The target is an HTH HARE-type domain-containing protein from an Actinomycetes bacterium.

Target sequence: MDPREAALQVLRDDPEAELHWTVIWDRALKAGYVDPFTQAGARDEVVAALSAEARSGGIEKTSKGTYRLPRASPG

Starting nanobody binder, numbered sequentially along its chain: QVQLVESGGGLVQAGGSLRLSCAASGSTRIIIWSGWYRQAPGKQRELVAAIILSGKILYADSVKGRFTLSRDNAKNTVYLQMNSLKPEDTAVYYCNVEIGGEYWGQGTQVTVSS

Computed backbone of the complex, before any changes:
């Protein structure tokens, strides 16, 4: 899976969670969404993708290094 | 600032063993990623083995069953036990750690003669 898609999929797997990028990366590895042996630089791409998606409004940055899916309706 | 000190490299005959060590100093923070890469002359650096944040250990297919990665959290040290060494394992081995930033050791030469 493309590292950007992998990061977003981790967030979709737990749509209510606020996750630090280190947890997003760890879950992507555990789920097999990225393969660190064939995808050199995938970690940096995940980090860059999360930052870019937050800047464009595709996801929400809740604190330093921490992201979540945009809320459709506040609970 | 974290400093990584690698040791344990050297010259060994095929079929032999070496144990690499990578000691991190200057931080006691949680290690998110720790592992070993290697680079042979004229080749790209490749991941050999890693411990991820959850504690799962990953190995390259070329080293499975021969290499064992372990970590001593009390000493902030990662070990790579390399058994049944082959000439194709010849490379500079680099320790790589993610601990609030990415850090690399200077590299240690492993040479496996036939």
């Amino acid at each position: 899976m493309d590292p950007r898609e992998a990061a977003l999929q981790v967030l979709r797997d737990d749509p209510e969670a606020e996750l630090h990028w280190t947890v997003i990366w760890d879950r992507a590895l555990k789920a097999g969404y990225v393969d660190p042996f064939t995808q050199a630089g995938a970690r940096d791409e995940v980090v860059a993708a999360l930052s870019a998606e937050a800047r464009s409004g595709g996801i929400e940055k809740t604190s330093k290094g921490t992201y979540r899916l945009p809320r459709a309706s506040p609970g | 600032q974290v400093q990584l000190v690698e040791s344990g490299g050297g010259l060994v005959q095929a079929g032999g063993s070496l144990r690499l060590s990578c000691a991190a100093s200057g931080s006691t923070r949680i290690i998110i990623w720790s592992g070993w890469y290697r680079q042979a002359p004229g080749k790209q650096r490749e991941l050999v083995a890693a411990i991820i944040l959850s504690g799962k250990i990953l190995y390259a297919d070329s080293v499975k069953g021969r290499f064992t990665l372990s970590r001593d959290n009390a000493k902030n040290t990662v070990y790579l036990q390399m058994n049944s060494l082959k000439p194709e394992d010849t490379a500079v081995y680099y320790c790589n750690v993610e601990i609030g930033g990415e850090y690399w050791g200077q590299g240690t030469q492993v040479t496996v003669s036939s």

All structures and binding effects described here are computed predictions, and none has been measured.

## Round 1

What happens when the binder changes from W to T at position 33, in CDR1?

Prediction: The edit is predicted to be severely damaging. Binder W33 rests against target W25, L29 and P36, whereas the T33 variant cannot be placed reliably on the target. Threonine may be too small and polar for this hydrophobic patch. The starting design remains the template, the best design so far.

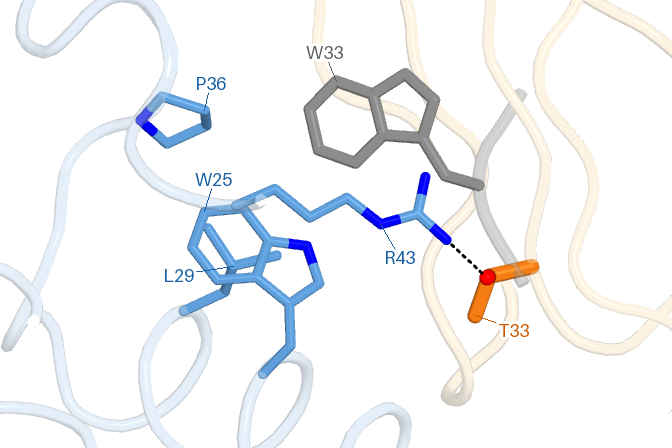
W to T at binder position 33, with the old side chain gray, the new one orange, and target W25, L29, P36 and R43 blue. Here and below, any dashes link polar atoms that lie close in one sampled model; the text follows the consensus of the predictions, so the two can differ.

## Round 2

How does the binder fare with I to Y at position 32, in CDR1, plus K to L at position 56, in CDR2?

Prediction: The pair is predicted to be tolerated, with no clear change. Binder Y32 touches target T22 as isoleucine does, and L56 settles against target K30, which the lysine only grazes. The closer contact brings no net gain here, and neither edit is kept.

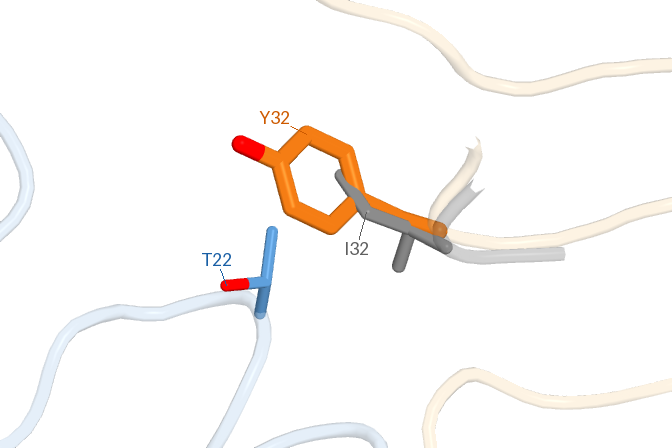
I to Y at binder position 32, beside target T22.

## Round 3

What follows from S to G at position 54, in CDR2?

Prediction: A strongly damaging effect is predicted. Binder S54 hydrogen-bonds to target D26 through both backbone and side chain, and leans on target K30. With glycine, no dependable binding arrangement emerges. Losing the hydroxyl probably matters, and the loop may also become more flexible. The template keeps S54.

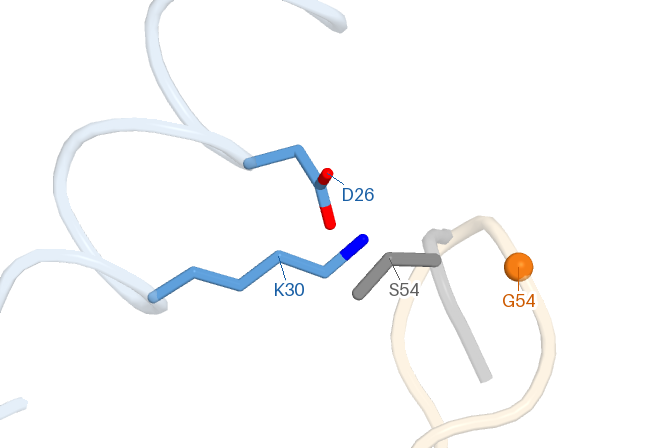
S to G at binder position 54, near target D26 and K30.

## Round 4

What is the effect of I to L at position 52, in CDR2?

Prediction: Leucine is predicted to be damaging. Binder I52 makes a hydrophobic contact with target L29, but the variant's placement is uncertain. The two side chains are isomers, which suggests that shape matters here as well as hydrophobicity. I52 stays.

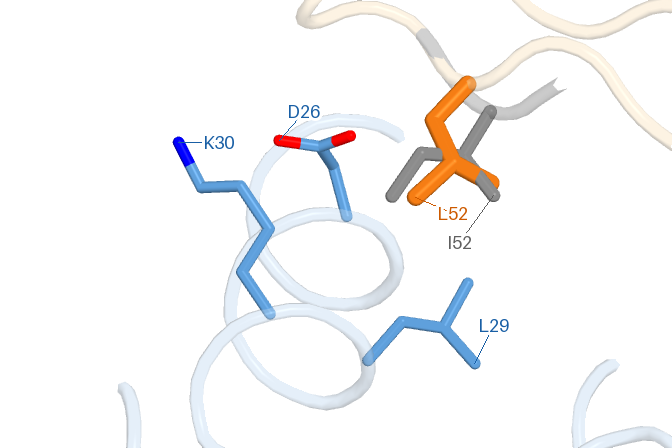
I to L at binder position 52, with target D26, L29 and K30.

## Round 5

How does S to D at position 54 compare with the template?

Prediction: This edit is predicted to be damaging. Serine's hydrogen bonds to target D26 and its contact with target K30 give way to a complex too uncertain to interpret. Although aspartate could in principle pair with K30, repulsion from D26 plausibly outweighs that attraction. The edit is dropped.

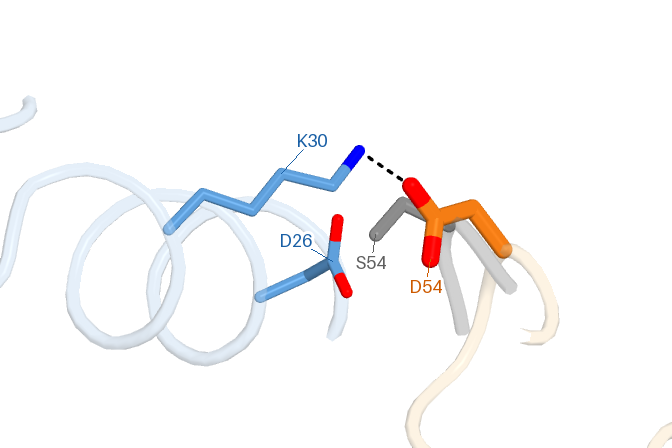
S to D at binder position 54, next to target D26 and K30.

## Round 6

What about S to R at position 54?

Prediction: Arginine is predicted to be highly damaging. Its charge could complement target D26, yet no credible binding arrangement replaces the one in which serine bonds to that residue. It may be too bulky, or be repelled by target K30. Together, the glycine, aspartate and arginine results suggest a need for a small, neutral hydrogen-bond donor. S54 is retained.

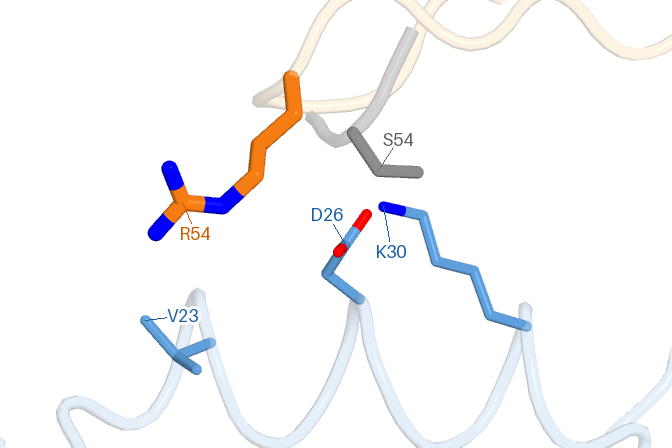
S to R at binder position 54, with target V23, D26 and K30.

## Round 7

What does L to P at position 53, in CDR2, do?

Prediction: Proline is predicted to be tolerated, about level with the template. Binder L53 touches target D26 and forms a backbone hydrogen bond to it. Proline, which has no backbone NH, lacks that bond but lies against target W25 and D26. Elsewhere, binder W33 loses its contact with target L29, and binder E98 its salt bridge to target R43. The ring's packing may offset these losses. The template keeps L53.

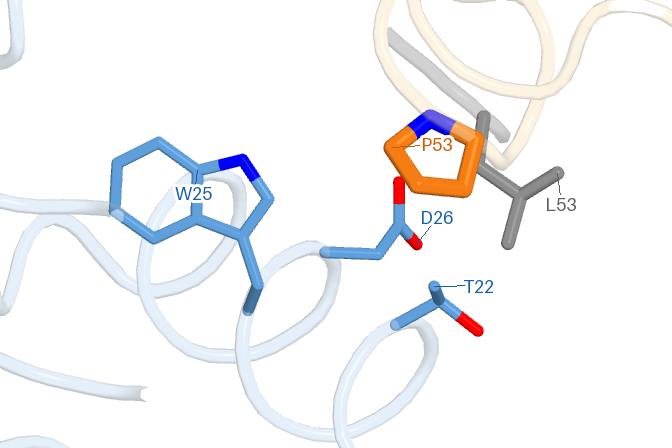
L to P at binder position 53, near target T22, W25 and D26.

## Round 8

How does the design respond to I to L at position 32?

Prediction: The swap is predicted to be damaging. Binder I32 sits against target T22, while the leucine version has no trustworthy position on the target. Moving the side chain's branch point may disturb the local fit, though the contacts do not establish a cause. The template is unchanged.

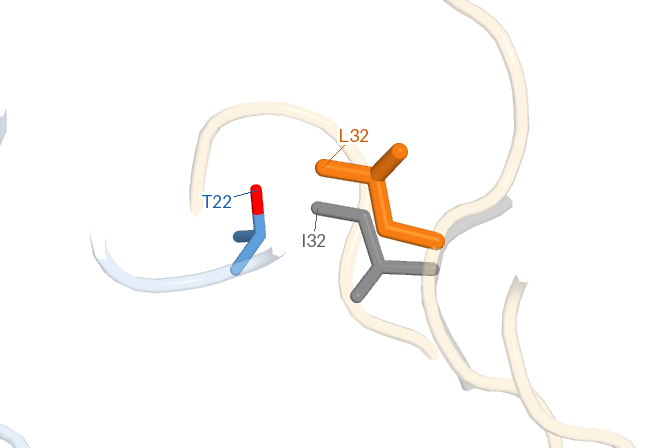
I to L at binder position 32, alongside target T22.

## Round 9

What results from combining two CDR2 edits, L to V at position 53 and Y to N at position 59?

Prediction: Together they are predicted to be severely damaging. In the template, binder L53 packs against and hydrogen-bonds to target D26, while binder Y59 only brushes target F37. The variant cannot be positioned with confidence. Either edit could be responsible, since even a residue at the edge of the interface may support the binder's fold. Both are discarded.

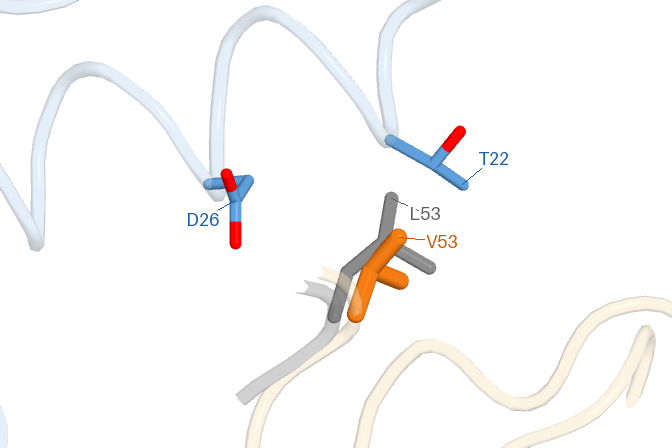
L to V at binder position 53, with target T22 and D26.

## Round 10

What is expected of L to S at position 53?

Prediction: Serine is predicted to be very damaging here. Leucine provides packing and a backbone hydrogen bond at target D26, and without it no reliable complex is modelled. Serine could in principle make the same backbone bond, whereas the tolerated proline does without it, so suitable nonpolar packing seems the greater need. L53 remains.

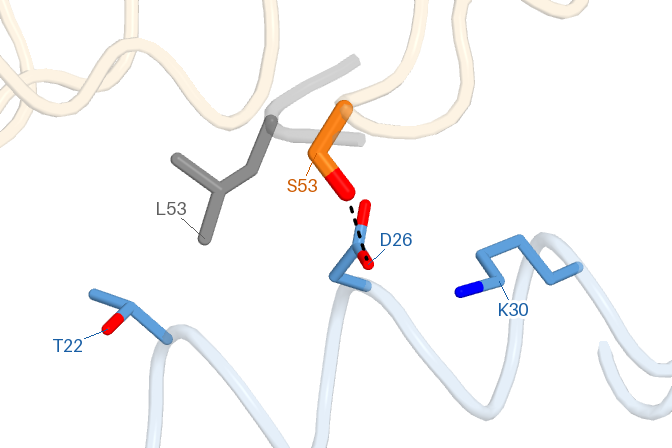
L to S at binder position 53, beside target T22, D26 and K30.

## Round 11

What happens with I to G at position 30, in CDR1, together with K to L at position 56?

Prediction: The combination is predicted to be advantageous. Binder position 30 has no lasting target contact before or after. Binder L56 rests on target K30, which K56 hardly reaches, perhaps because leucine can meet the lysine's hydrocarbon stem without charge repulsion. Binder I32 gains packing against target W21, and binder E98 against target R43. Meanwhile, binder S54 loses contact with target K30, and binder E102 loses its salt bridge to R43. Neither edit is tested alone, so the benefit cannot be assigned to one. Both enter the template.

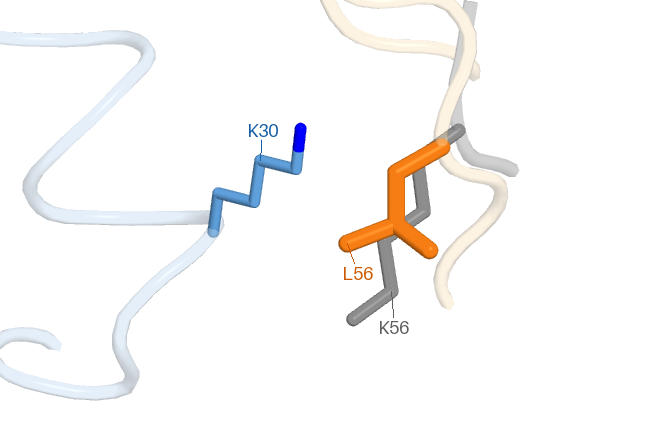
K to L at binder position 56, next to target K30.

## Round 12

How does I to A at position 31, in CDR1, affect the design?

Prediction: Alanine is predicted to be advantageous. Neither side chain touches the target consistently, so the contacts do not explain the gain. One possibility is that a smaller residue helps the loop settle into its binding shape. A31 is carried forward.

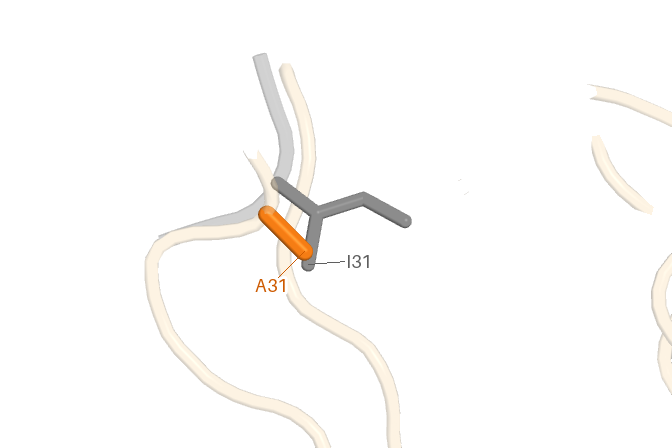
I to A at binder position 31, with no target residue close enough to be drawn.

## Round 13

What comes of W to L at position 33?

Prediction: The edit is predicted to be tolerated, making little difference. In this template, binder W33 touches target L29 and P36, while leucine holds no persistent target contact. The contacts leave it unclear why this costs so little. Leucine may preserve hydrophobic bulk that threonine lacks in round 1, but the templates also differ. W33 is retained.

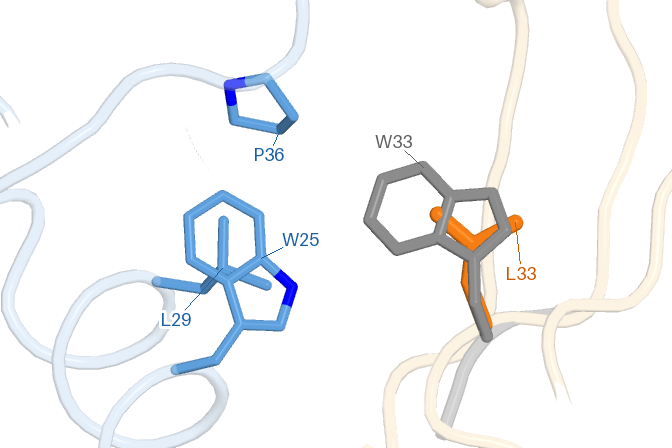
W to L at binder position 33, near target W25, L29 and P36.

## Round 14

What does I to Y at position 32 do as a single edit?

Prediction: An advantageous effect is predicted. Tyrosine keeps isoleucine's contacts with target W21 and T22, and binder L53 gains one with target V23. A broad aromatic ring may fit better against the target's tryptophan. The same edit is part of a neutral pair in round 2, so its value may depend on the smaller residues now at binder positions 30 and 31. Y32 joins the template.

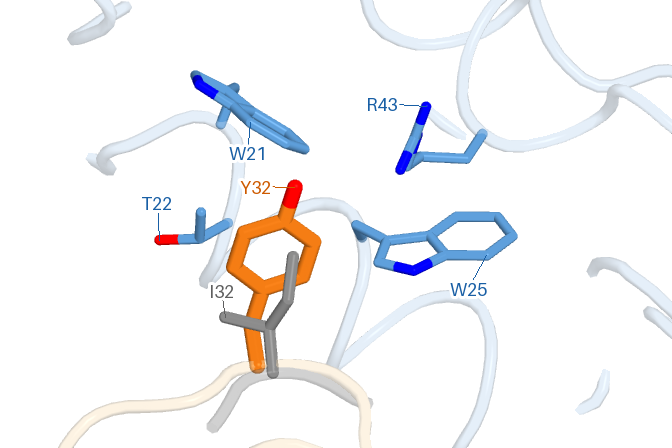
I to Y at binder position 32, with target W21, T22, W25 and R43.

## Round 15

How do Y to H at position 32 and I to H at position 52 fare together?

Prediction: The two histidines are predicted to be strongly damaging. In the template, binder Y32 meets target W21 and T22, and binder I52 meets target L29. The variant finds no convincing binding position. Polar imidazole rings may suit these largely nonpolar contacts poorly, but the two effects cannot be separated. Neither edit is kept.

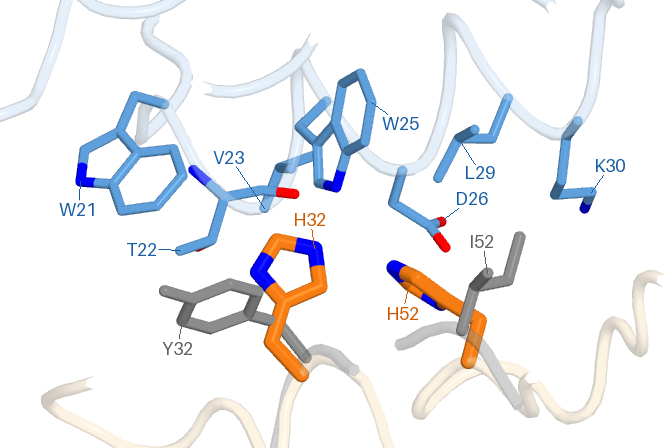
Y to H at binder position 32 and I to H at position 52, laid onto the template's pose near target W21, T22, V23, W25, D26, L29 and K30.

## Round 16

What is the outcome of E to M at position 98, in CDR3?

Prediction: Methionine is predicted to be tolerated, leaving the design about even. Binder E98 forms a salt bridge with target R43, whereas M98 packs against that arginine. Binder Y32 also picks up a contact with target W25. The added packing may compensate for the lost charge pair, suggesting that a negative charge is dispensable here. The template keeps E98.

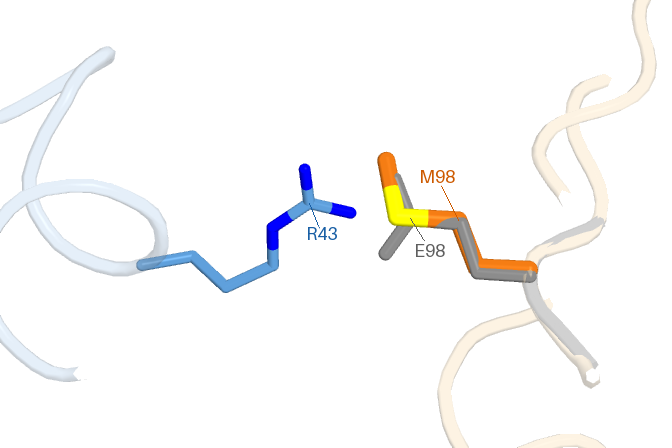
E to M at binder position 98, beside target R43.

## Round 17

What happens with L to V at position 53 on its own?

Prediction: Valine is predicted to be severely damaging. Binder L53 now spans target T22, V23 and D26. Valine preserves the contact and backbone hydrogen bond with D26 but loses T22 and V23, so that bond alone appears insufficient. Given proline's earlier tolerance, the problem may be valine's shape, branched close to the backbone, as much as its shorter reach. L53 stays.

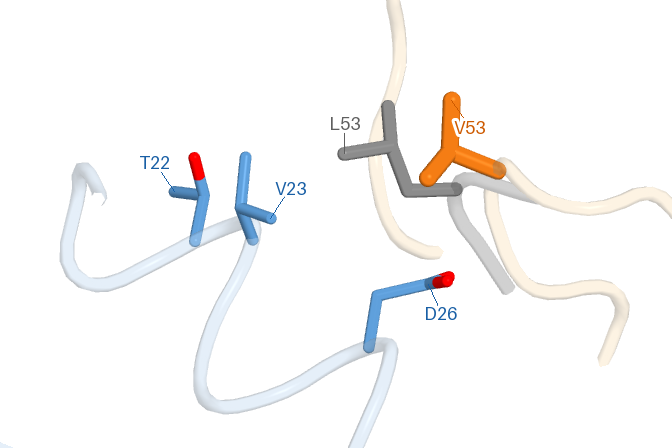
L to V at binder position 53, near target T22, V23 and D26.

## Round 18

How does E to Q at position 98 compare with the template?

Prediction: Glutamine is predicted to be advantageous. A hydrogen bond replaces the salt bridge to target R43, and binder Y32 gains contacts with target W25 and R43. The neutral amide may hold the arginine where the tyrosine ring can rest against it, using a polar link that methionine does not supply. Q98 becomes part of the template.

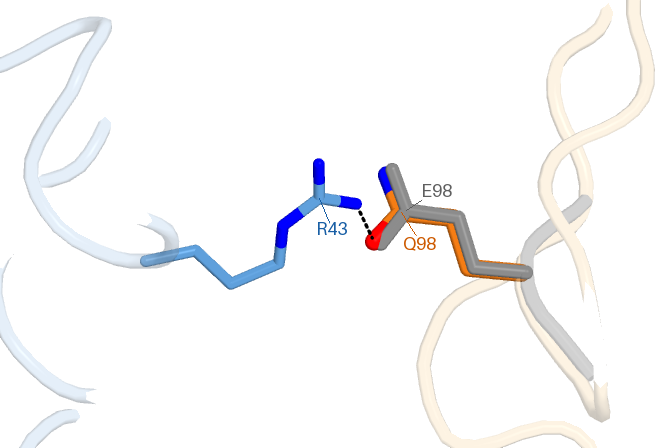
E to Q at binder position 98, alongside target R43.

## Round 19

What follows from Y to M at position 32?

Prediction: The edit is predicted to be damaging. Binder Y32 touches target W21, T22, W25 and R43. Methionine keeps the others but loses R43, and binder L53 loses target V23. A flexible chain probably cannot reproduce the flat surface that tyrosine offers the arginine. The template retains Y32.

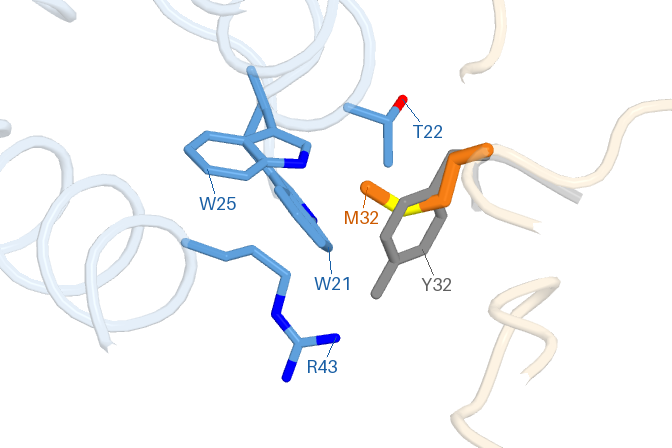
Y to M at binder position 32, with target W21, T22, W25 and R43.

## What the predictions favor

The best design overall is the template from round 18: QVQLVESGGGLVQAGGSLRLSCAASGSTRGAYWSGWYRQAPGKQRELVAAIILSGLILYADSVKGRFTLSRDNAKNTVYLQMNSLKPEDTAVYYCNVQIGGEYWGQGTQVTVSS

It carries I to G at position 30, I to A at position 31, I to Y at position 32, K to L at position 56 and E to Q at position 98. Together these edits are predicted to be highly advantageous over the starting design, and the interface is modelled with confidence.

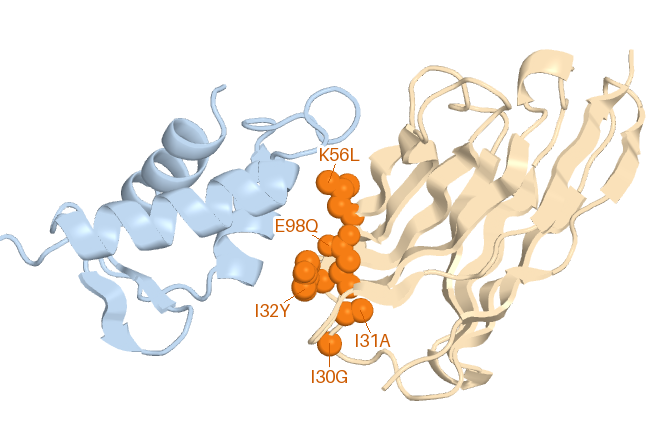
The whole final complex, with the target pale blue, the binder pale orange and the side chains that differ from the start as orange spheres.

The predictions favor a CDR2 closely fitted to the target's helical surface around D26. Binder I52 packs against target D26 and L29, binder L53 covers target T22, V23 and D26, and the small hydroxyl of binder S54 hydrogen-bonds to D26, supported by backbone bonds from positions 53 and 54. Nonpolar L56 lies against target K30, though its benefit appears only in combination with the edit at binder position 30.

In CDR1, they favor tyrosine at position 32, spread across target W21, T22, W25 and R43, with small residues just before it. Binder W33 meets target L29 and P36, and leucine is tolerated in its place. In CDR3, the preferred partner for target R43 at position 98 is neutral, hydrogen-bonding glutamine, while binder E102 supplies a salt bridge in the final model. Binder L47, L58 and A60 cover target F37, in a loop, but no edit tests them.

The predictions argue against leucine or methionine at binder position 32, threonine at 33, leucine at 52, valine or serine at 53, and glycine, aspartate or arginine at 54. Even swaps between similar hydrophobic residues can be damaging, so side-chain shape appears to matter to this target as well as chemical class.